The target is a DSBA oxidoreductase from Trypanosoma, possibly one domain of it.

Target sequence: MTKQVVVEVISDVTCPWCWVGKRSIEKAASEQDIPLELHWRPFQLYPEMQSPGPRVVDVLGKKFGSEVVRQWMQLPETIPLNRRSTASDLGLQFSLRGDARTFNTYNCHLLLTYFGERQRDYKLQSDLQEVLFRRTHQEGRNLGVLSELVEATKEVGITREEVQSILGDRDLQNFLDDVLRRTRLHPPRGFNGVPHFTFPNGQIISGSQNLCVFAEVLRKNV

Starting binder, the first baseline: GPSNHIDSPEQAAALAELKRLLAEASRILDENDGASPAEKRRALRPTFERILAIYQKLAKKVNLVAFLSPEQRDTLAEAPFLFMFEQ

Structure prediction before any mutation:
């Protein structure tokens, strides 16, 4: 029986590097035939963000200058991730030209936490995480609102009634609030933002890394 | 919109400096290939800030991308991507 490598990932839905990281570790595991199980733990980059928040391009425009951002968006759609890979090598397309908006990710984390912590269905949790990343980063959807979450969860077989029950669960809300607070106040060893990967042998990968780094650490955890 | 022509010695000097900074950025990225995004950002930040200053000064007047080689464009895409989505 092949033992799964269980990796804990602290992540936020609006973090593009978290999607890069997910695809990177999954590809590294697949290429080595290593069974991988990801356990997604919540983090909010912007706990006070509204739903909807400002458009991503407008946030970048305030930071760098709107014409600067416009010229940078003319660069090839093959966005380099490092010296050896691009977003398309991971099958990723980011909606940098779309109307993508920031939003509050709390409700996304309620759903992810329910399927992980309460249901122990980490396959469904990861499938949902992929849908949430794609709808956020490729499709520019506002996943802070119920109707968008219902459409996203349909892709993984979750009914509207289930979504409403999960989002209204006060015990789950209290659990999530506690997890978010504990991570902020007492971050794990080596934490330097999301994504943060913790492997069974205690090794840490902080941030998205290239495939060879994930592959090496995965091999040490077989 | 921004011009695809360099119309002054000042603009020409700025473009030359941008190309020099992109070569420096490319070397830094090569030396730090395999490093985390945070480590790359730390190594690259002084160079990136100078690149950004040139862009902020001239982007409304000159389409600077039009004067860059494919390799310079790739370096430009990787560097701002590191800083666009930092925490």
């Amino acid at each position: 029986m092949t033992k799964q490598v269980v990796v804990e990932v602290i992540s936020d839905v609006t973090c593009p590097w978290c999607w890069v990281g997910k695809r990177s570790i999954e590809k590294a595991a697949s290429e080595q035939d290593i069974p991988l199980e990801l356990h997604w733990r919540p983090f909010q980059l912007y706990p006070e963000m509204q739903s909807p928040g400002p458009r991503v391009v407008d946030v970048l425009g305030k930071k760098f200058g709107s014409e600067v951002v416009r010229q940078w968006m003319q660069l090839p759609e093959t966005i380099p991730l490092n010296r050896r890979s691009t977003a398309s090598d991971l099958g990723l397309q980011f909606s940098l030209r779309g109307d993508a908006r920031t939003f509050n990710t709390y409700n996304c984390h309620l759903l992810l936490t329910y399927f992980g912590e309460r249901q122990r269905d980490y396959k469904l949790q990861s499938d949902l995480q992929e849908v949430l990343f794609r709808r956020t980063h490729q499709e520019g959807r506002n996943l802070g609102v119920l109707s968008e979450l219902v459409e996203a969860t349909k892709e993984v077989g979750i009914t509207r009634e289930e979504v409403q029950s999960i989002l209204g669960d006060r015990d789950l809300q209290n659990f999530l609030d506690d997890v978010l607070r504990r991570t902020r106040l007492h971050p794990p060893r080596g934490f330097n933002g999301v994504p943060h990967f913790t492997f069974p042998n205690g090794q840490i990968i902080s941030g998205s890394q290239n495939l060879c780094v994930f592959a090496e650490v995965l091999r040490k955890n077989v | 919109g921004p011009s695809n022509h360099i119309d002054s010695p000042e603009q020409a000097a700025a473009l030359a400096e941008l190309k020099r900074l992109l070569a420096e950025a490319s070397r830094i990225l090569d030396e730090n290939d395999g490093a985390s995004p945070a480590e790359k950002r730390r190594a690259l930040r002084p160079t990136f800030e100078r690149i950004l200053a040139i862009y902020q000064k001239l982007a409304k007047k000159v389409n600077l991308v039009a004067f860059l080689s494919p390799e310079q464009r790739d370096t430009l895409a990787e560097a701002p991507f590191l800083f666009m989505f930092e925490q």

Every complex described here is a computed model, and every verdict on binding is a prediction drawn from such models, not a laboratory measurement.

## Mutant 1: F48->L

F48 sits on the binder's second helix, where its ring packs against target F64 and W72. The mutation keeps the position greasy but removes the aromatic ring.

F48->L is predicted to leave the binder a weaker binder. L48 makes no steady contact with the target, and nearby Y55 also loses its packing on target W72. The likely reason is size and shape: leucine is smaller than phenylalanine and has no flat ring to lay against F64 and W72. The baseline stays as it was.

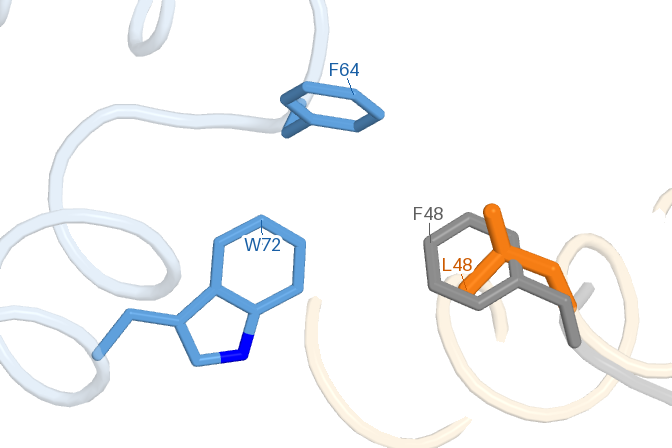
Close-up of F48->L with target F64 and W72; the old side chain is gray, the new one orange and the target's residues blue. Only one of the repeated predictions is pictured each time, with dashes for its possible hydrogen bonds; a bond that most other predictions lack is treated as absent in the text.

## Mutant 2: S26->R and A59->Y

S26, on the first helix, hydrogen-bonds to target R83. A59, at the end of the second helix, packs on target E67 and V68, while its backbone hydrogen-bonds to target Q71. One mutation brings in a long positive side chain, the other a bulky aromatic one.

Swapping in this pair is predicted to leave a much weaker binder of the target. R26 makes only marginal contact with target R83, and Y59 packs on V68 and Q71 without the backbone hydrogen bond. Placing arginine near arginine probably doesn't help, since like charges repel, but the two mutations can't be separated here. The baseline is unchanged.

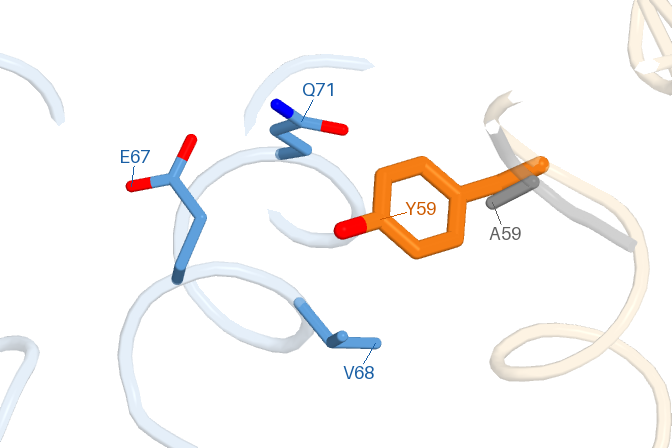
Close-up of A59->Y near target E67, V68 and Q71, with the old binder laid onto the new pose.

## Mutant 3: S36->Q and F83->D

S36, in the loop before the second helix, lies at the edge of target S206 and Q209. F83, on the third helix, contributes a backbone hydrogen bond to target K63. The mutations lengthen a polar side chain and replace an aromatic one with an acid.

Swap in both and the binder is expected to end up a weaker binder. D83 does form a salt bridge with target K63, and Q36 still only grazes the surface. Meanwhile D33 loses its contacts with target R83 and R84. A new salt bridge evidently doesn't guarantee a better prediction, though the contacts don't show which mutation costs more. The baseline stands.

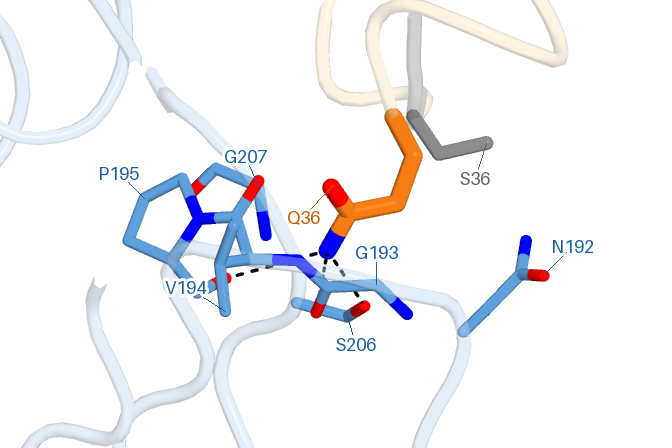
Close-up of S36->Q near target N192, G193, V194, P195, S206 and G207, with the old binder laid onto the new pose.

## Mutant 4: L52->D and A59->Q

L52, in the middle of the second helix, packs on target F64 and W72, beside F48. A59 is again the small residue against target E67 and V68. The mutations put a charge at the first position and a longer polar side chain at the second.

The pair is predicted to leave the binder a much weaker binder. The model no longer settles on a reliable placement, so there are no new contacts to interpret. A negative charge facing two aromatic residues is a plausible cause, but A59->Q could contribute as well. The baseline is kept.

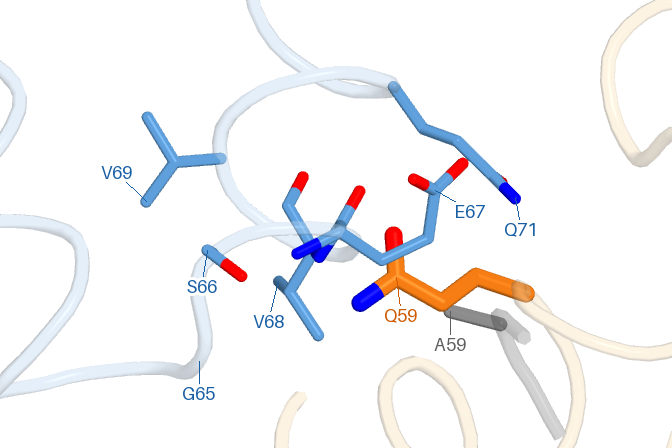
Close-up of A59->Q near target G65, S66, E67, V68, V69 and Q71, with the mutant laid onto the earlier design's pose.

## Mutant 5: F85->W

F85, near the end of the third helix, packs on target P16 and L96. The mutation exchanges one aromatic side chain for a larger one that also carries a polar NH.

Swapping in F85->W is predicted to leave a stronger binder of the target. W85 keeps P16 and L96, adds packing on target V56, and hydrogen-bonds to the backbone of target T14. The larger ring probably fills more of this greasy site while its NH finds a polar partner. F85->W is carried forward in the new baseline.

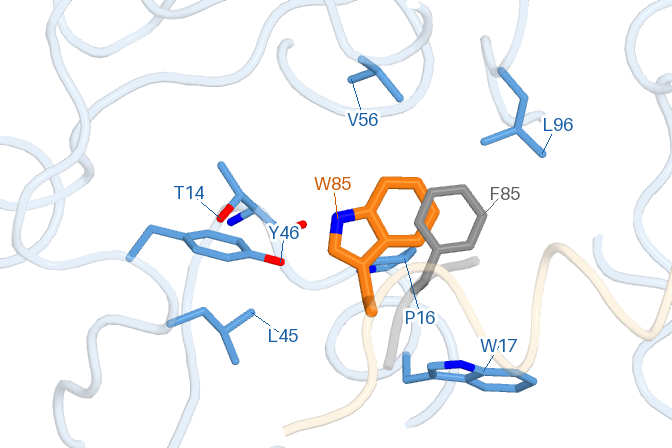
Close-up of F85->W with target T14, P16, W17, L45, Y46, V56 and L96.

## Mutant 6: N63->S

N63 lies in the loop after the second helix, at the fringe of target Q71 and Q74. The mutation shortens the side chain but keeps it polar.

Swap in N63->S and the binder is modelled as ending up a weaker binder. S63 touches the same two glutamines just as lightly. Nearby, V65 loses its packing on target Q71 and A77 its packing on L75, while Y55 gains a hydrogen bond to Q71. These mixed changes don't clearly explain the result. The baseline keeps N63.

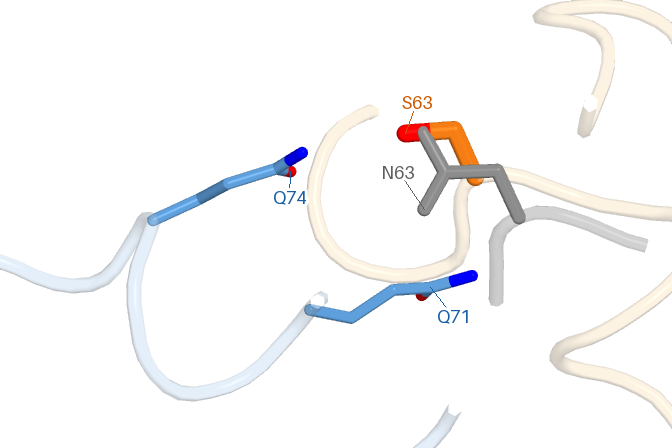
Close-up of N63->S with target Q71 and Q74.

## Mutant 7: L29->M and A59->R

L29, on the first helix, packs along target R83. A59 holds its usual place against target E67 and V68. The first mutation trades one greasy side chain for another; the second adds a long positive one.

The pair is predicted to leave the binder a much weaker binder. Once more the model gives no dependable pose. Arginine could in principle attract target E67, yet any such benefit doesn't rescue the complex. Its bulk at a site occupied by alanine is a likely problem, though L29->M isn't tested alone. The baseline remains.

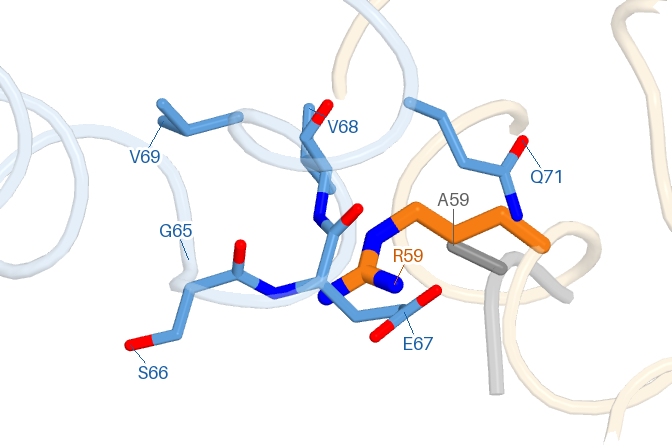
Close-up of A59->R near target G65, S66, E67, V68, V69 and Q71, with the mutant laid onto the earlier design's pose.

## Mutant 8: D33->G and E78->D

D33, in the loop after the first helix, packs on target R83 and hydrogen-bonds to its backbone. E78, on the third helix, forms a salt bridge with the same arginine and packs on target P80. One mutation removes a side chain; the other shortens an acid.

Swapping in the pair is predicted to leave a weaker binder of the target. G33 only skims R84 and S85. D78 keeps the salt bridge but loses P80, and S26 and D30 let go of R83 too. Losing an acid beside a positive residue is a reasonable explanation, with the shares of the two mutations unresolved. The baseline holds.

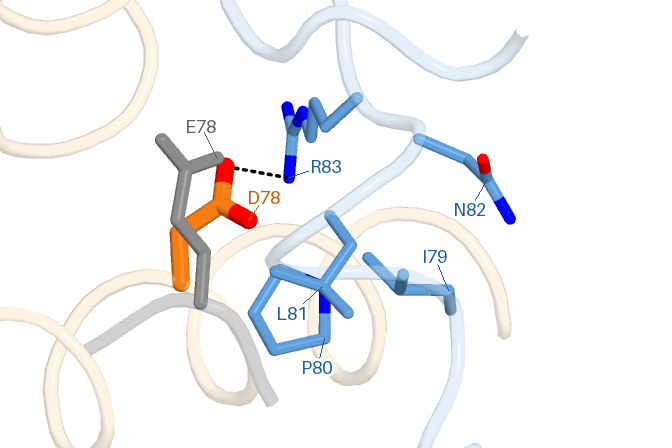
Close-up of E78->D with target I79, P80, L81, N82 and R83.

## Mutant 9: L76->F

L76, on the third helix, packs on target W72 and L75. The mutation makes this greasy side chain larger and aromatic.

Swap in L76->F and the binder is expected to end up a weaker binder. F76 still packs on W72 but loses L75, and F48, L52 and Y55 all lose their contact with W72. The larger ring probably crowds neighbors that share this tryptophan. The baseline keeps L76.

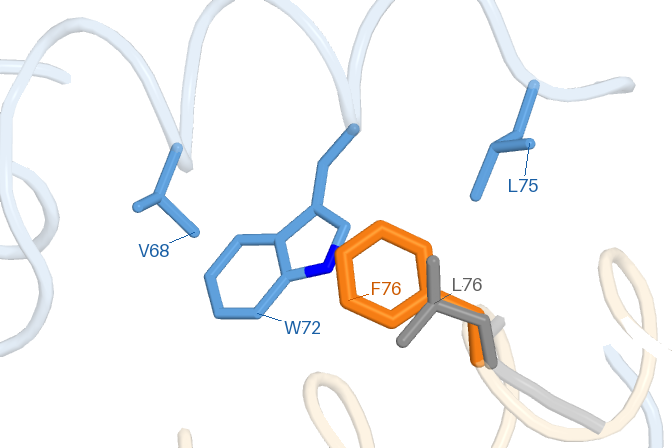
Close-up of L76->F with target V68, W72 and L75.

## Mutant 10: N63->S and P80->V

N63->S returns, now with a second mutation. P80, on the third helix, packs on target W72, and valine replaces it with a branched, greasy side chain.

The pair is predicted to leave the binder a stronger binder. V80 keeps W72 and adds target L75, while S63 remains peripheral. Since N63->S alone is predicted to weaken this same baseline, P80->V appears to supply the gain, at least alongside S63; its added greasy contact is the likely reason. Both mutations are carried forward.

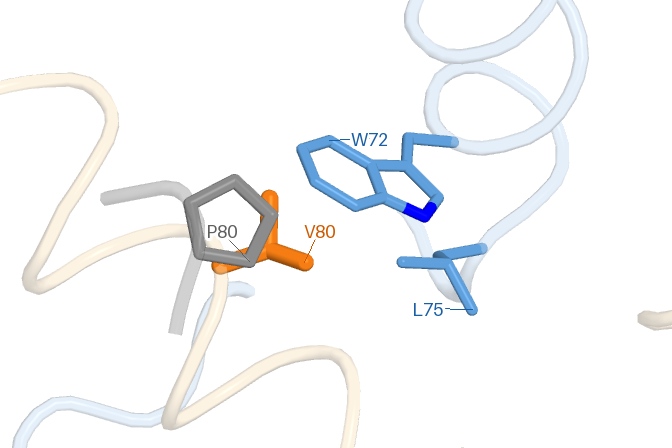
Close-up of P80->V with target W72 and L75.

## Mutant 11: D74->R

D74, at the start of the third helix, lies just within reach of target P76 and P80. The mutation reverses its charge and lengthens the side chain.

Swapping in D74->R is predicted to leave a stronger binder of the target. R74 packs on P80 and hydrogen-bonds to the backbone of target N82. It also sits near target R83, a like charge that should be unfavorable, so the longer reach probably outweighs that cost. D74->R joins the baseline.

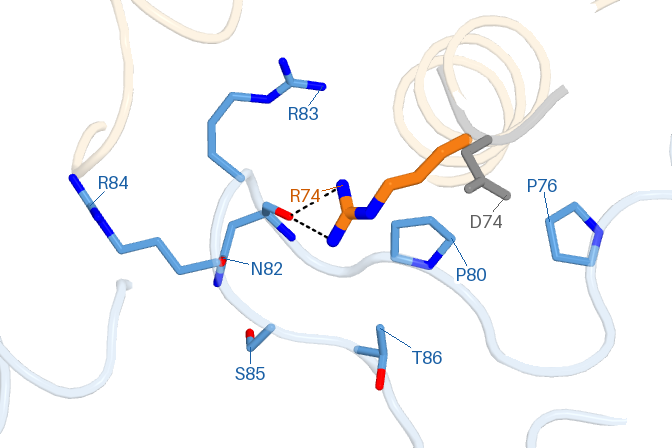
Close-up of D74->R with target P76, P80, N82, R83, R84, S85 and T86.

## Mutant 12: Y55->L

Y55, on the second helix, packs on target V68, Q71 and W72. The mutation removes both its ring and its hydroxyl.

Swap in Y55->L and the binder is predicted to end up a weaker binder. L55 retains only V68, and F48 loses its packing on target F64. The smaller side chain probably can't span the surface that tyrosine covers. The baseline keeps Y55.

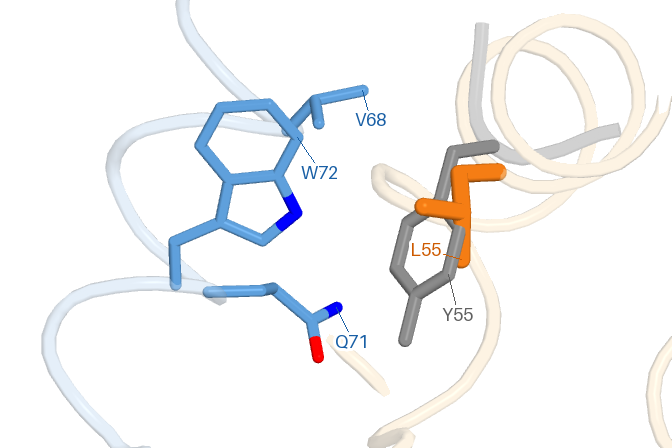
Close-up of Y55->L with target V68, Q71 and W72.

## Mutant 13: Q56->L

Q56, next along the helix, hydrogen-bonds through its side chain to the backbone of target F64. The mutation replaces that polar group with a greasy one.

Q56->L is predicted to leave the binder about as good a binder as before. L56 gives up the hydrogen bond and packs on target V68 instead. The polar loss and greasy gain may roughly cancel. The mutation isn't carried forward.

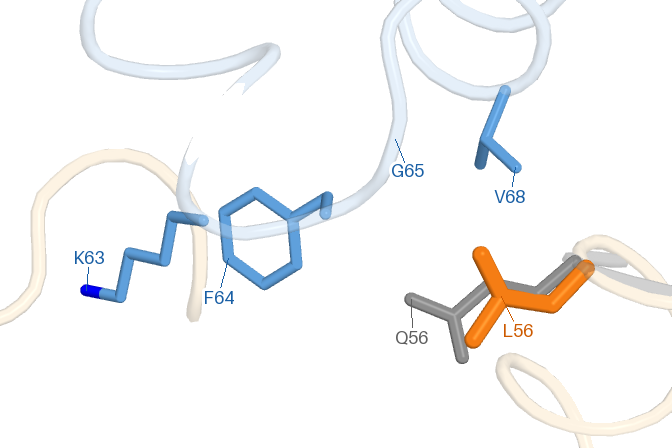
Close-up of Q56->L with target K63, F64, G65 and V68.

## Mutant 14: E78->L

E78 packs on target P80 and N82, forms a salt bridge with target R83 and hydrogen-bonds to that residue's backbone. The mutation removes its charge.

Swapping in E78->L is predicted to leave a weaker binder of the target. L78 packs on P80 and L81, but its polar links to R83 are gone, and D33 loses its packing there as well. Greasy contact probably can't replace an acid beside this arginine. The baseline retains E78.

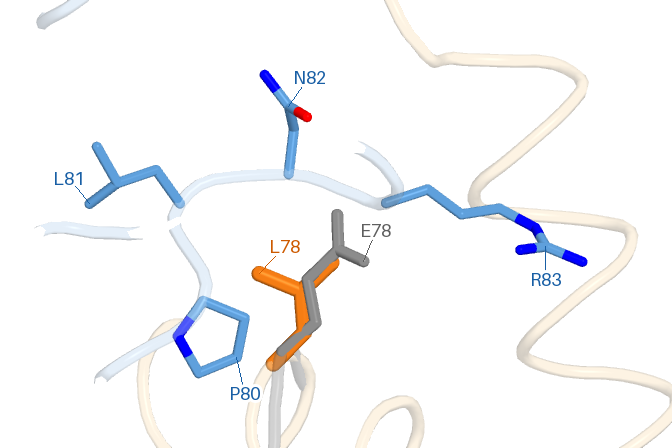
Close-up of E78->L with target P80, L81, N82 and R83.

## Mutant 15: D30->A and F48->Y

D30, on the first helix, forms a salt bridge with target R83. F48 packs on target F64 and W72. One mutation removes a charge; the other adds a hydroxyl to a ring.

Swap in both and the binder is modelled as ending up a much weaker binder. A30 still packs on R83 without the salt bridge, and Y48 keeps both aromatic partners. The lost charge pairing may matter, but this pair alone can't apportion the damage. The baseline is unchanged.

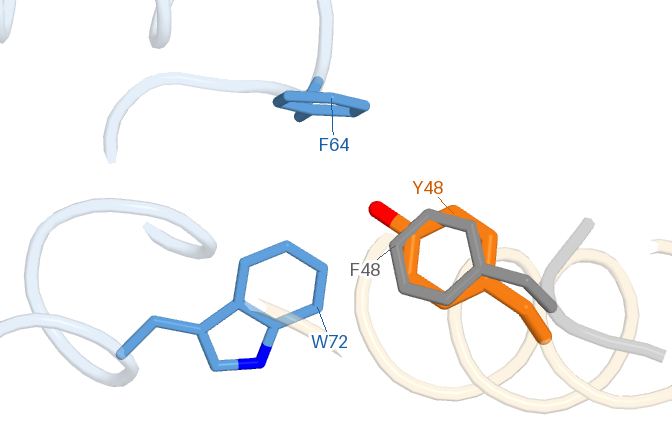
Close-up of F48->Y with target F64 and W72, from the mutant that also carries D30->A.

## Mutant 16: F48->Y

Here the ring mutation stands alone, with D30 intact. F48 again starts out packed on target F64 and W72.

F48->Y is predicted to leave the binder a much weaker binder. Y48 still packs on both residues, so the listed contacts don't account for the size of the drop. A polar hydroxyl in a greasy, aromatic setting is a possible cause. This mutation alone is enough for a large predicted loss, leaving the effect of D30->A unknown. The baseline keeps F48.

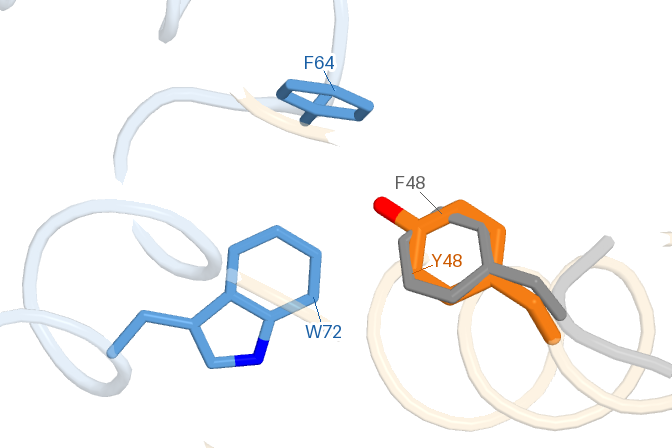
Close-up of F48->Y as a single mutation, with target F64 and W72.

## Mutant 17: L29->I and E78->D

L29 packs on target R83. E78 pairs with the same arginine and also packs on target P80 and N82. Both mutations are conservative: a reshaped greasy side chain and a shorter acid.

Swapping in the pair is predicted to leave a weaker binder of the target. I29 hardly reaches R83; D78 keeps the salt bridge and P80 but loses N82 and the hydrogen bond to R83's backbone. The shorter acid probably has less reach, though L29->I may share the blame. The baseline is retained.

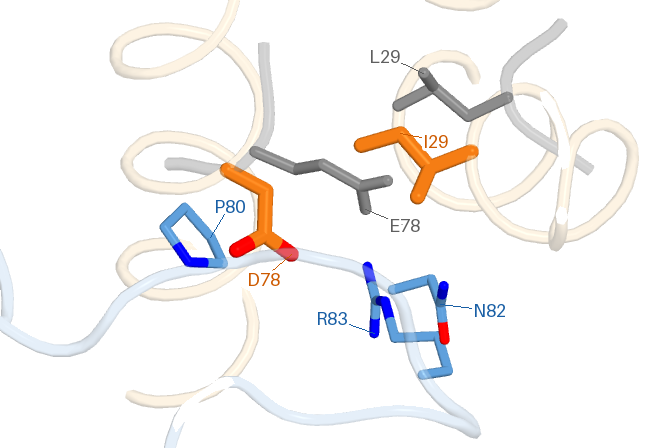
Close-up of E78->D and L29->I with target P80, N82 and R83.

## What this target wants from a binder

The best design is the baseline carrying F85->W, N63->S, P80->V and D74->R, predicted to bind far more strongly than the start.

Final binder sequence: GPSNHIDSPEQAAALAELKRLLAEASRILDENDGASPAEKRRALRPTFERILAIYQKLAKKVSLVAFLSPEQRRTLAEAVFLFMWEQ

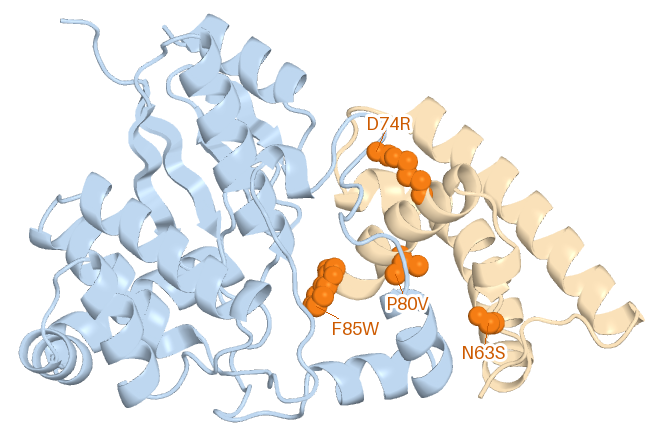
The whole final complex, with the target pale blue, the binder pale orange and the side chains that differ from the start shown as orange spheres.

The predictions favor a greasy, partly aromatic center around target F64, V68, W72 and L75. Position 48 wants phenylalanine: leucine loses contact, and tyrosine fares badly despite keeping it. Position 55 favors tyrosine over leucine, and position 76 favors leucine over phenylalanine. Valine suits position 80, while tryptophan suits position 85 beside target P16 and V56. L52 belongs to the same center; a charge there is best avoided, although its only test came with a change at A59.

Around target R83, the predictions favor acids. E78 is the best supported: leucine is worse alone, and aspartate is worse in both pairs tested. D30 and D33 also contact this arginine, but their mutations were never isolated. R74 shows that a positive side chain can still help nearby when it finds other partners.

Keep position 59 small. Tyrosine, glutamine and arginine all accompany large predicted losses, though always with a second mutation. Position 56 is more tolerant, accepting glutamine or leucine about equally. Above all, judge a new contact by what its neighbors lose.